Client: How does a binder cover a greasy patch of leucines, methionines and aromatic rings while also suiting the charged side chains around it? That is the problem at this site on the IclR helix-turn-helix domain-containing protein from Erythrobacter sanguineus.

The target sequence is: MRFRPLSYTFRTITRQRSGHHWESMMQRTKVKSASRTLEVLELFMEERRPLRLNEIYKALGYPQSSATNLLKSMLVMGYLNYNRANMTYLPTMRVSALGNWLPQAIYREGGLISLVCPPSAPMAQI

The starting design, a 64-residue minibinder, is: DDDDDDDEEFEQVLGELIKFIIRLQREIERLKERGESPEVIQFLIYILIVAMAILVELIREYSS

Consultant: It lays two helices across the site, with nonpolar residues over the target's Leu38, Leu41, Phe44 and Met45 and salt bridges nearby. Every structure and effect here comes from comparing computed predictions, not from measurement.

Client: The binder's Ile47, in helix 2, rests against target Leu41, Phe44, Met45 and Pro91. Does Ile47Phe outperform the starting design?

Consultant: No, it is predicted to underperform badly, and no reliable bound arrangement emerges. The rigid ring is probably too large for this space.

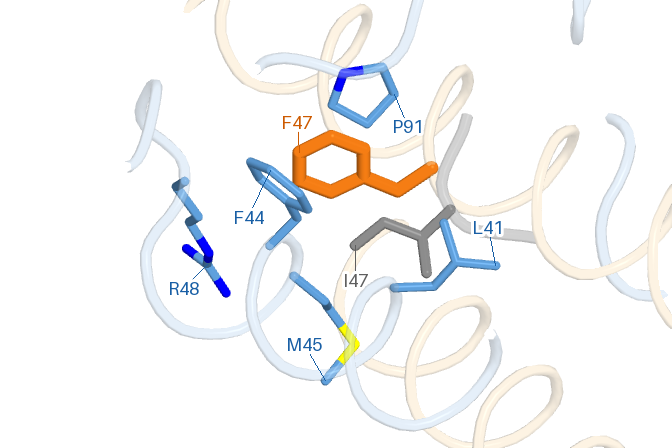
Ile47Phe near target Leu41, Phe44, Met45 and Pro91, with the old side chain gray, the new one orange and target residues blue. These views use one predicted model apiece and draw its polar contacts as dashes; some don't hold up in repeat predictions, and the text doesn't count them.

Client: Binder Val50, also in helix 2, touches target Leu41 and Tyr79. Does Val50Thr improve affinity?

Consultant: No, predicted affinity drops. Threonine has a similar shape and keeps both neighbors, so the likely cost is placing a hydroxyl in nonpolar surroundings.

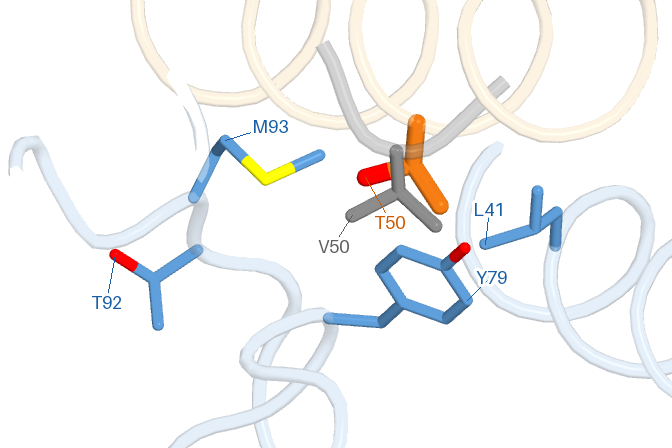
Val50Thr beside target Leu41 and Tyr79.

Client: In helix 1, binder Phe20 lies against target Leu38, Leu41, Glu42 and Met45. What does Phe20Tyr do?

Consultant: Predicted affinity falls sharply, and the binder's placement becomes uncertain. The added hydroxyl may find neither room nor a hydrogen-bond partner to compensate for leaving water.

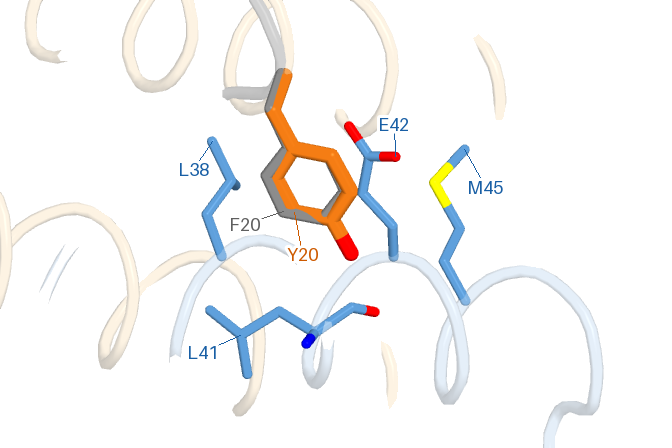
Phe20Tyr overlaid on the earlier pose, with target Leu38, Leu41, Glu42 and Met45.

Client: Binder Ala51, in helix 2, only grazes target Leu41. Does Ala51Ile beat the starting design?

Consultant: No, it fares far worse in the prediction, with no convincing complex. A light contact need not mean spare room, and isoleucine may push the surfaces apart.

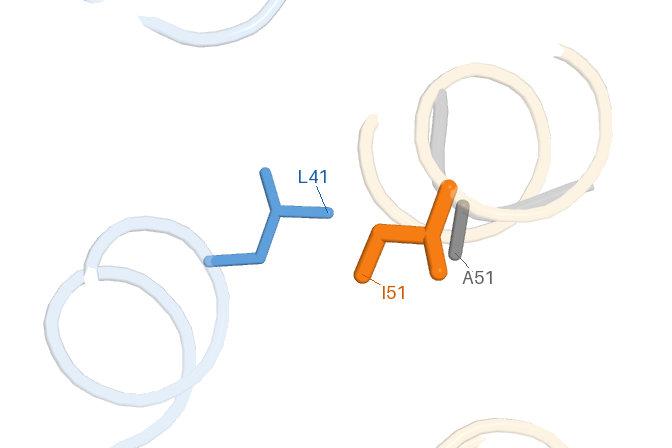
Ala51Ile overlaid on the earlier pose, beside target Leu41.

Client: Back at binder Ile47, among target Leu41, Phe44, Met45 and Pro91, does Ile47Leu improve affinity?

Consultant: Yes, predicted affinity improves, and this becomes the best design so far. Leucine keeps those partners while the binder resettles, bringing its Val50 against target Pro91 and its Ile54 against target Leu41. Branching farther from the backbone probably fits the same volume in more comfortably.

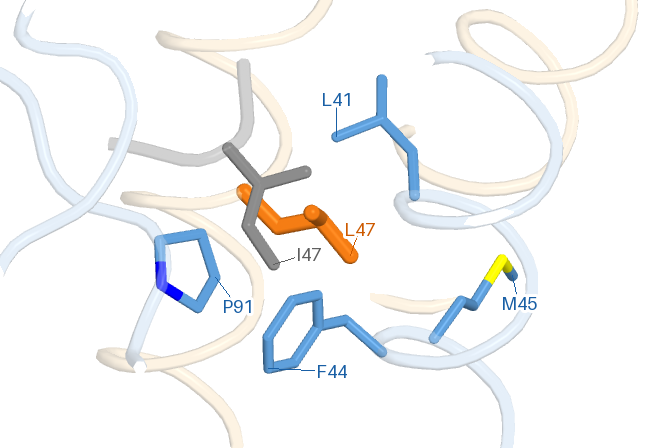
Ile47Leu among target Leu41, Phe44, Met45 and Pro91.

Client: Leu47 carries forward, then. In helix 2, binder Val40 touches target Arg48, and binder Phe43 touches target Phe44, Arg48, Arg49 and Pro91. What follows from Val40Met + Phe43Tyr?

Consultant: Predicted affinity falls. The methionine still meets target Arg48, and the tyrosine adds hydrogen bonds to the backbone of target Phe44 and Arg49. Those contacts don't explain the loss, and neither substitution can be blamed alone.

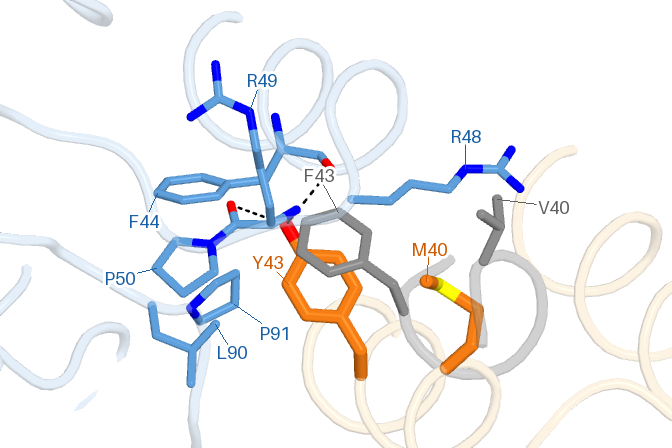
Val40Met + Phe43Tyr near target Phe44, Arg48, Arg49 and Pro91.

Client: Binder Val13, in helix 1, meets target Ala34 and Ser35. Does Val13Leu outperform the best design so far?

Consultant: No, predicted performance is on par, so valine stays. Leucine also reaches target Val31, apparently for little benefit.

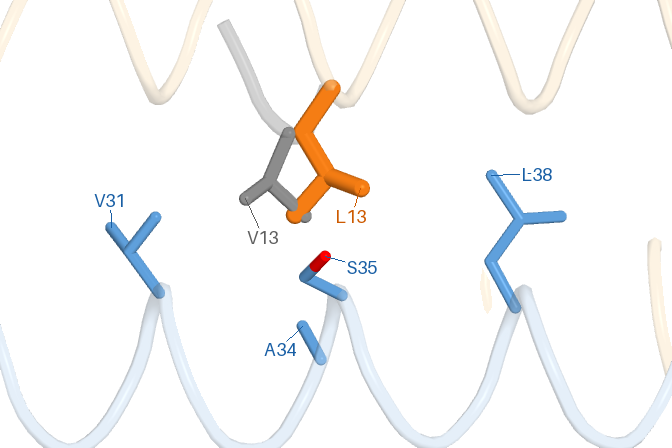
Val13Leu beside target Val31, Ala34 and Ser35.

Client: Binder Arg23, in helix 1, forms a salt bridge with target Glu42. Does Arg23Tyr strengthen binding?

Consultant: No, predicted affinity drops steeply, with no dependable docking. Losing the positive charge may hurt, as may replacing a flexible chain with a bulky ring.

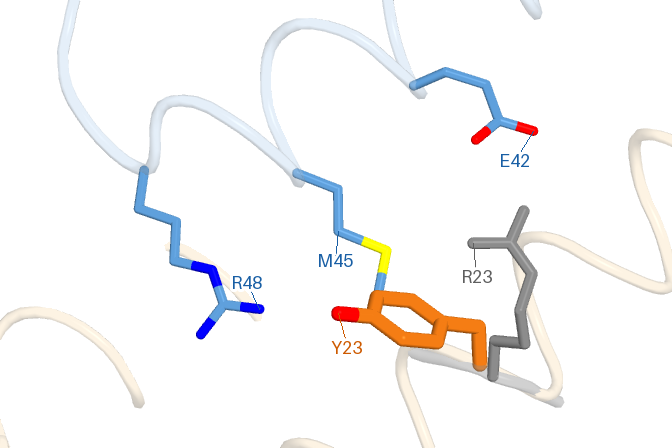
Arg23Tyr overlaid on the earlier pose, with target Glu42, Met45 and Arg48.

Client: Binder Leu58, late in helix 2, contacts target Ala34. How does Leu58Gly change things?

Consultant: Predicted affinity falls a long way, and the complex is uncertain. Glycine removes the side chain and loosens the backbone, which probably weakens both the packing and the helix.

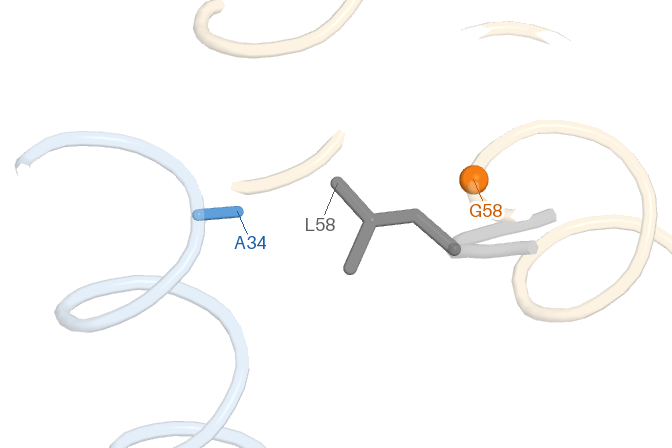
Leu58Gly beside target Ala34.

Client: Binder Val13 touches target Ala34 and Ser35, while binder Val50 now touches target Tyr79 and Pro91. Does Val13Leu + Val50Ala beat the best design so far?

Consultant: No, it is predicted to underperform by a wide margin. The leucine again reaches target Val31, while the alanine keeps Tyr79 but loses Pro91. Since Val13Leu alone is neutral, Val50Ala is the likely cause, presumably leaving a gap.

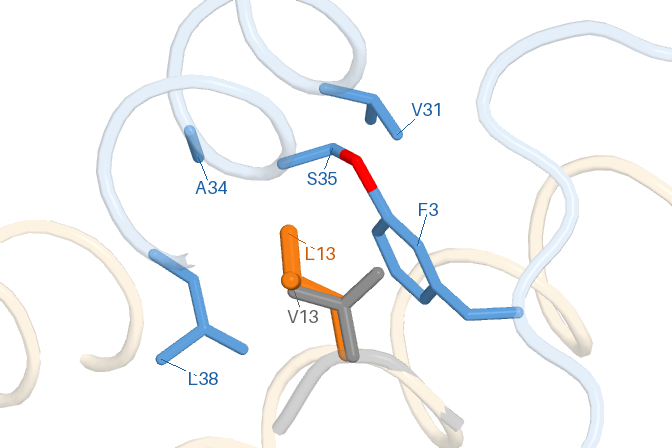
Val13Leu, with the old binder overlaid on the new pose, near target Val31, Ala34 and Ser35.

Client: Binder Glu16, in helix 1, just brushes target Leu38, and binder Ile54, in helix 2, touches target Thr37, Leu41 and Tyr79. Does Glu16Arg + Ile54Leu improve affinity?

Consultant: Yes, predicted affinity improves, and both join Leu47 in the best design so far. The arginine hydrogen-bonds to target Ser35 and lies against Leu38, while the leucine covers target Ala34, Thr37 and Leu38. The pair may fit this target helix more closely, though the credit can't be divided. The gain comes despite binder Arg23 losing its salt bridge, so that bridge seems dispensable.

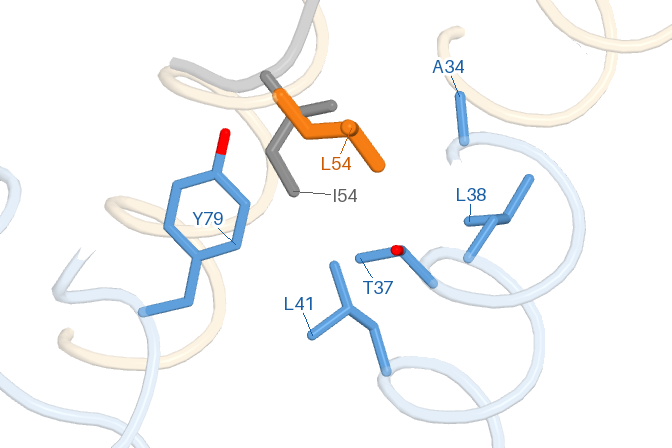
Ile54Leu among target Ala34, Thr37, Leu38, Leu41 and Tyr79.

Client: On that new background, binder Val13 still meets target Ala34 and Ser35, and binder Val56, in helix 2, has no lasting partner. What does Val13Leu + Val56Gln do?

Consultant: Predicted affinity holds steady, and neither is kept. The leucine adds target Val31 and the glutamine reaches target Leu102, contacts that may be too peripheral to matter.

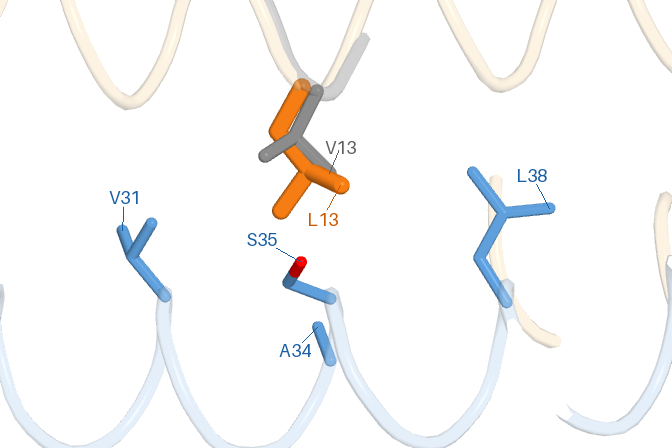
Val13Leu near target Val31, Ala34, Ser35 and Leu38.

Client: Binder Phe43 sits against target Phe44, Arg48, Arg49 and Pro91. Does Phe43Asp outperform the best design so far?

Consultant: No, its predicted binding is far weaker. Aspartate makes no sustained contact, even with arginines nearby. This part of the target seems to reward a broad ring more than an opposite charge.

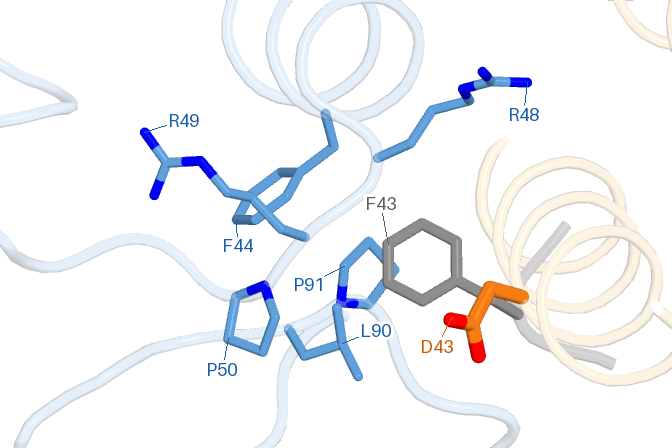
Phe43Asp near target Phe44, Arg48, Arg49 and Pro91.

Client: Binder Arg23 now only skims target Met45. Does Arg23Lys raise affinity?

Consultant: No, predicted affinity is steady, and arginine stays. Lysine lies against target Met45. Unlike tyrosine, it remains flexible and positive, which may be why it is tolerated.

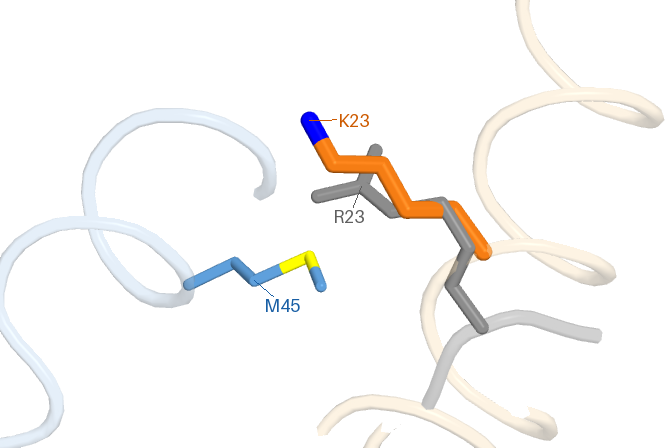
Arg23Lys beside target Met45.

Client: Binder Ile22, in helix 1, makes no consistent contact with the target. What is the effect of Ile22Ala?

Consultant: Predicted affinity holds, and the substitution is set aside. Alanine also stays clear of the target, so there is probably little interface to lose.

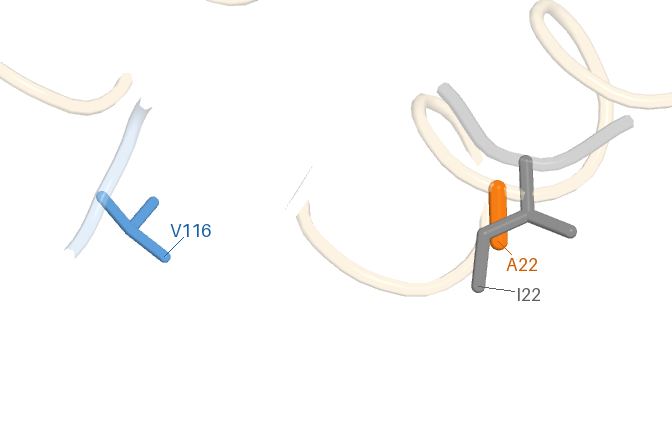
Ile22Ala with target Val116.

Client: Binder Ile49, in helix 2, also lacks a regular partner at this stage. Does Ile49Gln beat the best design so far?

Consultant: No, the two are predicted to be on par, so isoleucine remains. Glutamine touches target Met93. Elsewhere, binder Glu8 gains a hydrogen bond to target Ser35 and binder Asp6 loses its salt bridge to target Arg28, changes that may offset each other.

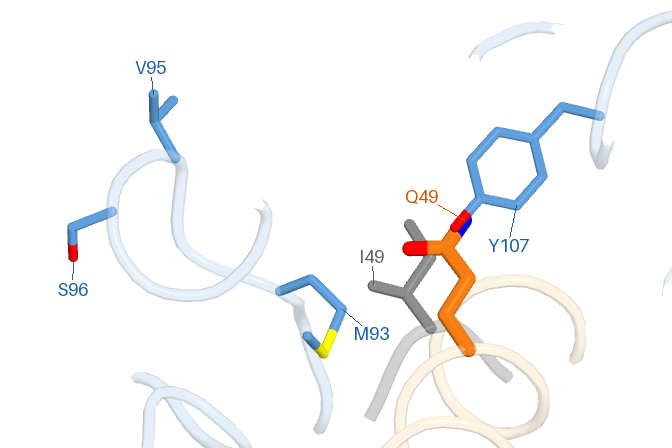
Ile49Gln near target Met93, Val95, Ser96 and Tyr107.

Client: Binder Gln25, in helix 1, lightly touches target Val116 and Cys117, while binder Val56 has no firm contact. Does Gln25Ile + Val56Gln improve affinity?

Consultant: No, predicted affinity is about the same, and neither carries forward. The isoleucine finds no stable partner, while the new glutamine hydrogen-bonds to target Trp101 and the backbone of Leu98. Such bonds may only repay the cost of shedding water, and the contact between binder Met52 and target Leu112 is among those lost.

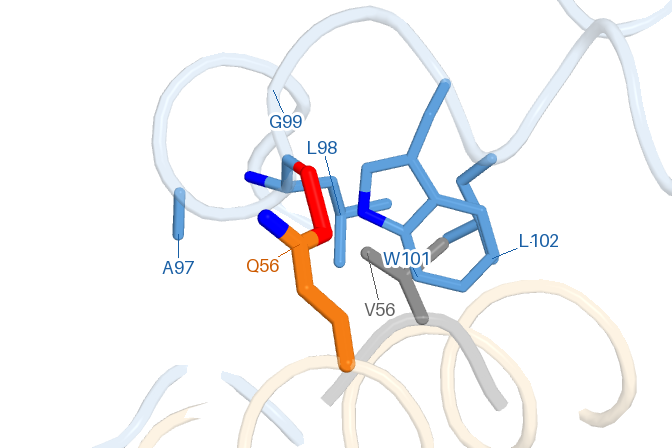
Val56Gln near target Leu98, Trp101 and Leu102.

Client: Binder Glu9, early in helix 1, scarcely reaches target Val31. How does Glu9Asp affect binding?

Consultant: Predicted affinity stays level, so glutamate is retained. Aspartate keeps the charge and the same marginal contact, suggesting that length matters little here.

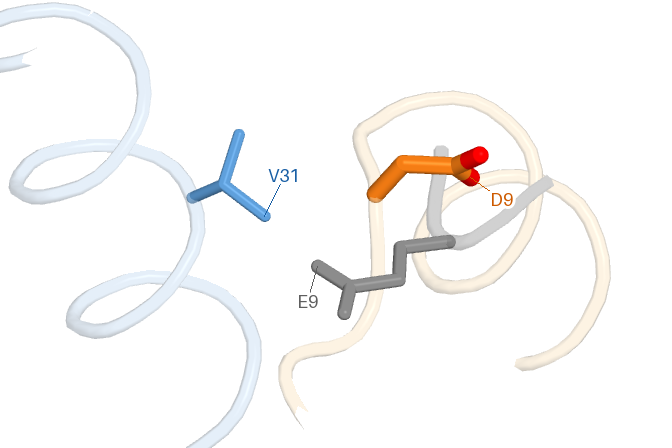
Glu9Asp beside target Val31.

Client: Binder Asp6, in helix 1, forms a salt bridge with target Arg28, and binder Phe43 meets target Phe44, Arg48, Arg49 and Pro91. Does Asp6Ile + Phe43Tyr outperform the best design so far?

Consultant: No, predicted performance is on par, and the pair is not adopted. The isoleucine trades the salt bridge for packing against target Ser24, Gln27 and Arg28. The tyrosine again bonds to the backbone of target Phe44 and Arg49. Neither design containing it comes out ahead, though its own effect is never isolated.

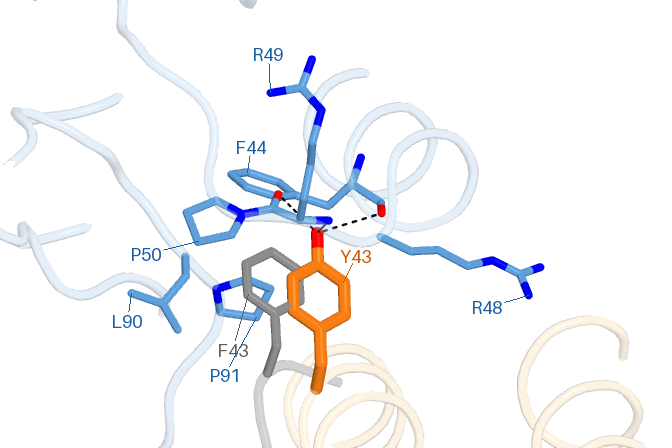
Phe43Tyr near target Phe44, Arg48, Arg49 and Pro91.

Client: Which design is best overall?

Consultant: The one with Glu16Arg + Ile47Leu + Ile54Leu, which is predicted to bind far better than the start and has a confidently modelled interface.

Its sequence is: DDDDDDDEEFEQVLGRLIKFIIRLQREIERLKERGESPEVIQFLIYLLIVAMALLVELIREYSS

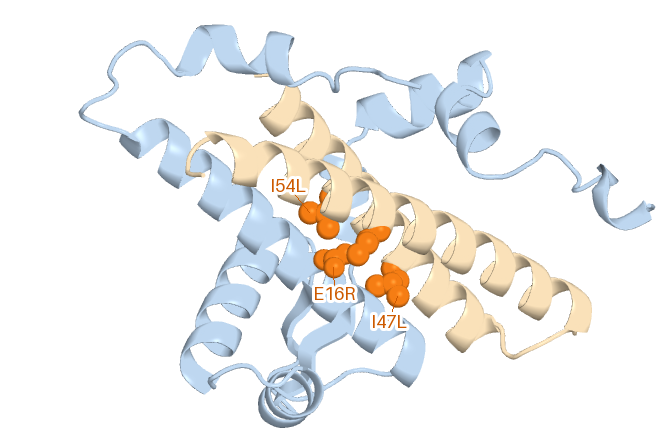
The whole final complex, with the target pale blue, the binder pale orange and the side chains that differ from the start as orange spheres.

Client: What does this target want from a binder?

Consultant: The predictions favor a closely fitted nonpolar center over target Leu38, Leu41, Phe44, Met45, Tyr79 and Pro91. On the binder, that means phenylalanine at 20, an aromatic ring at 43, leucine at 47, valine at 50 and a small alanine at 51. Along the target helix from Ala34 to Leu38, they favor binder Arg16 and Leu54 together, with Leu58 retained. Binder position 23 appears to suit a flexible, positive side chain, even without a salt bridge.

Binder positions 9, 13, 22 and 49 tolerate the substitutions tried, as do 6, 25 and 56 within pairs, but extra contacts at these margins bring no predicted gain. The predictions argue against large rings at binder positions 23 and 47, extra bulk at 51, hydroxyls at 20 and 50, aspartate at 43, and trimming the side chains at 50 or 58.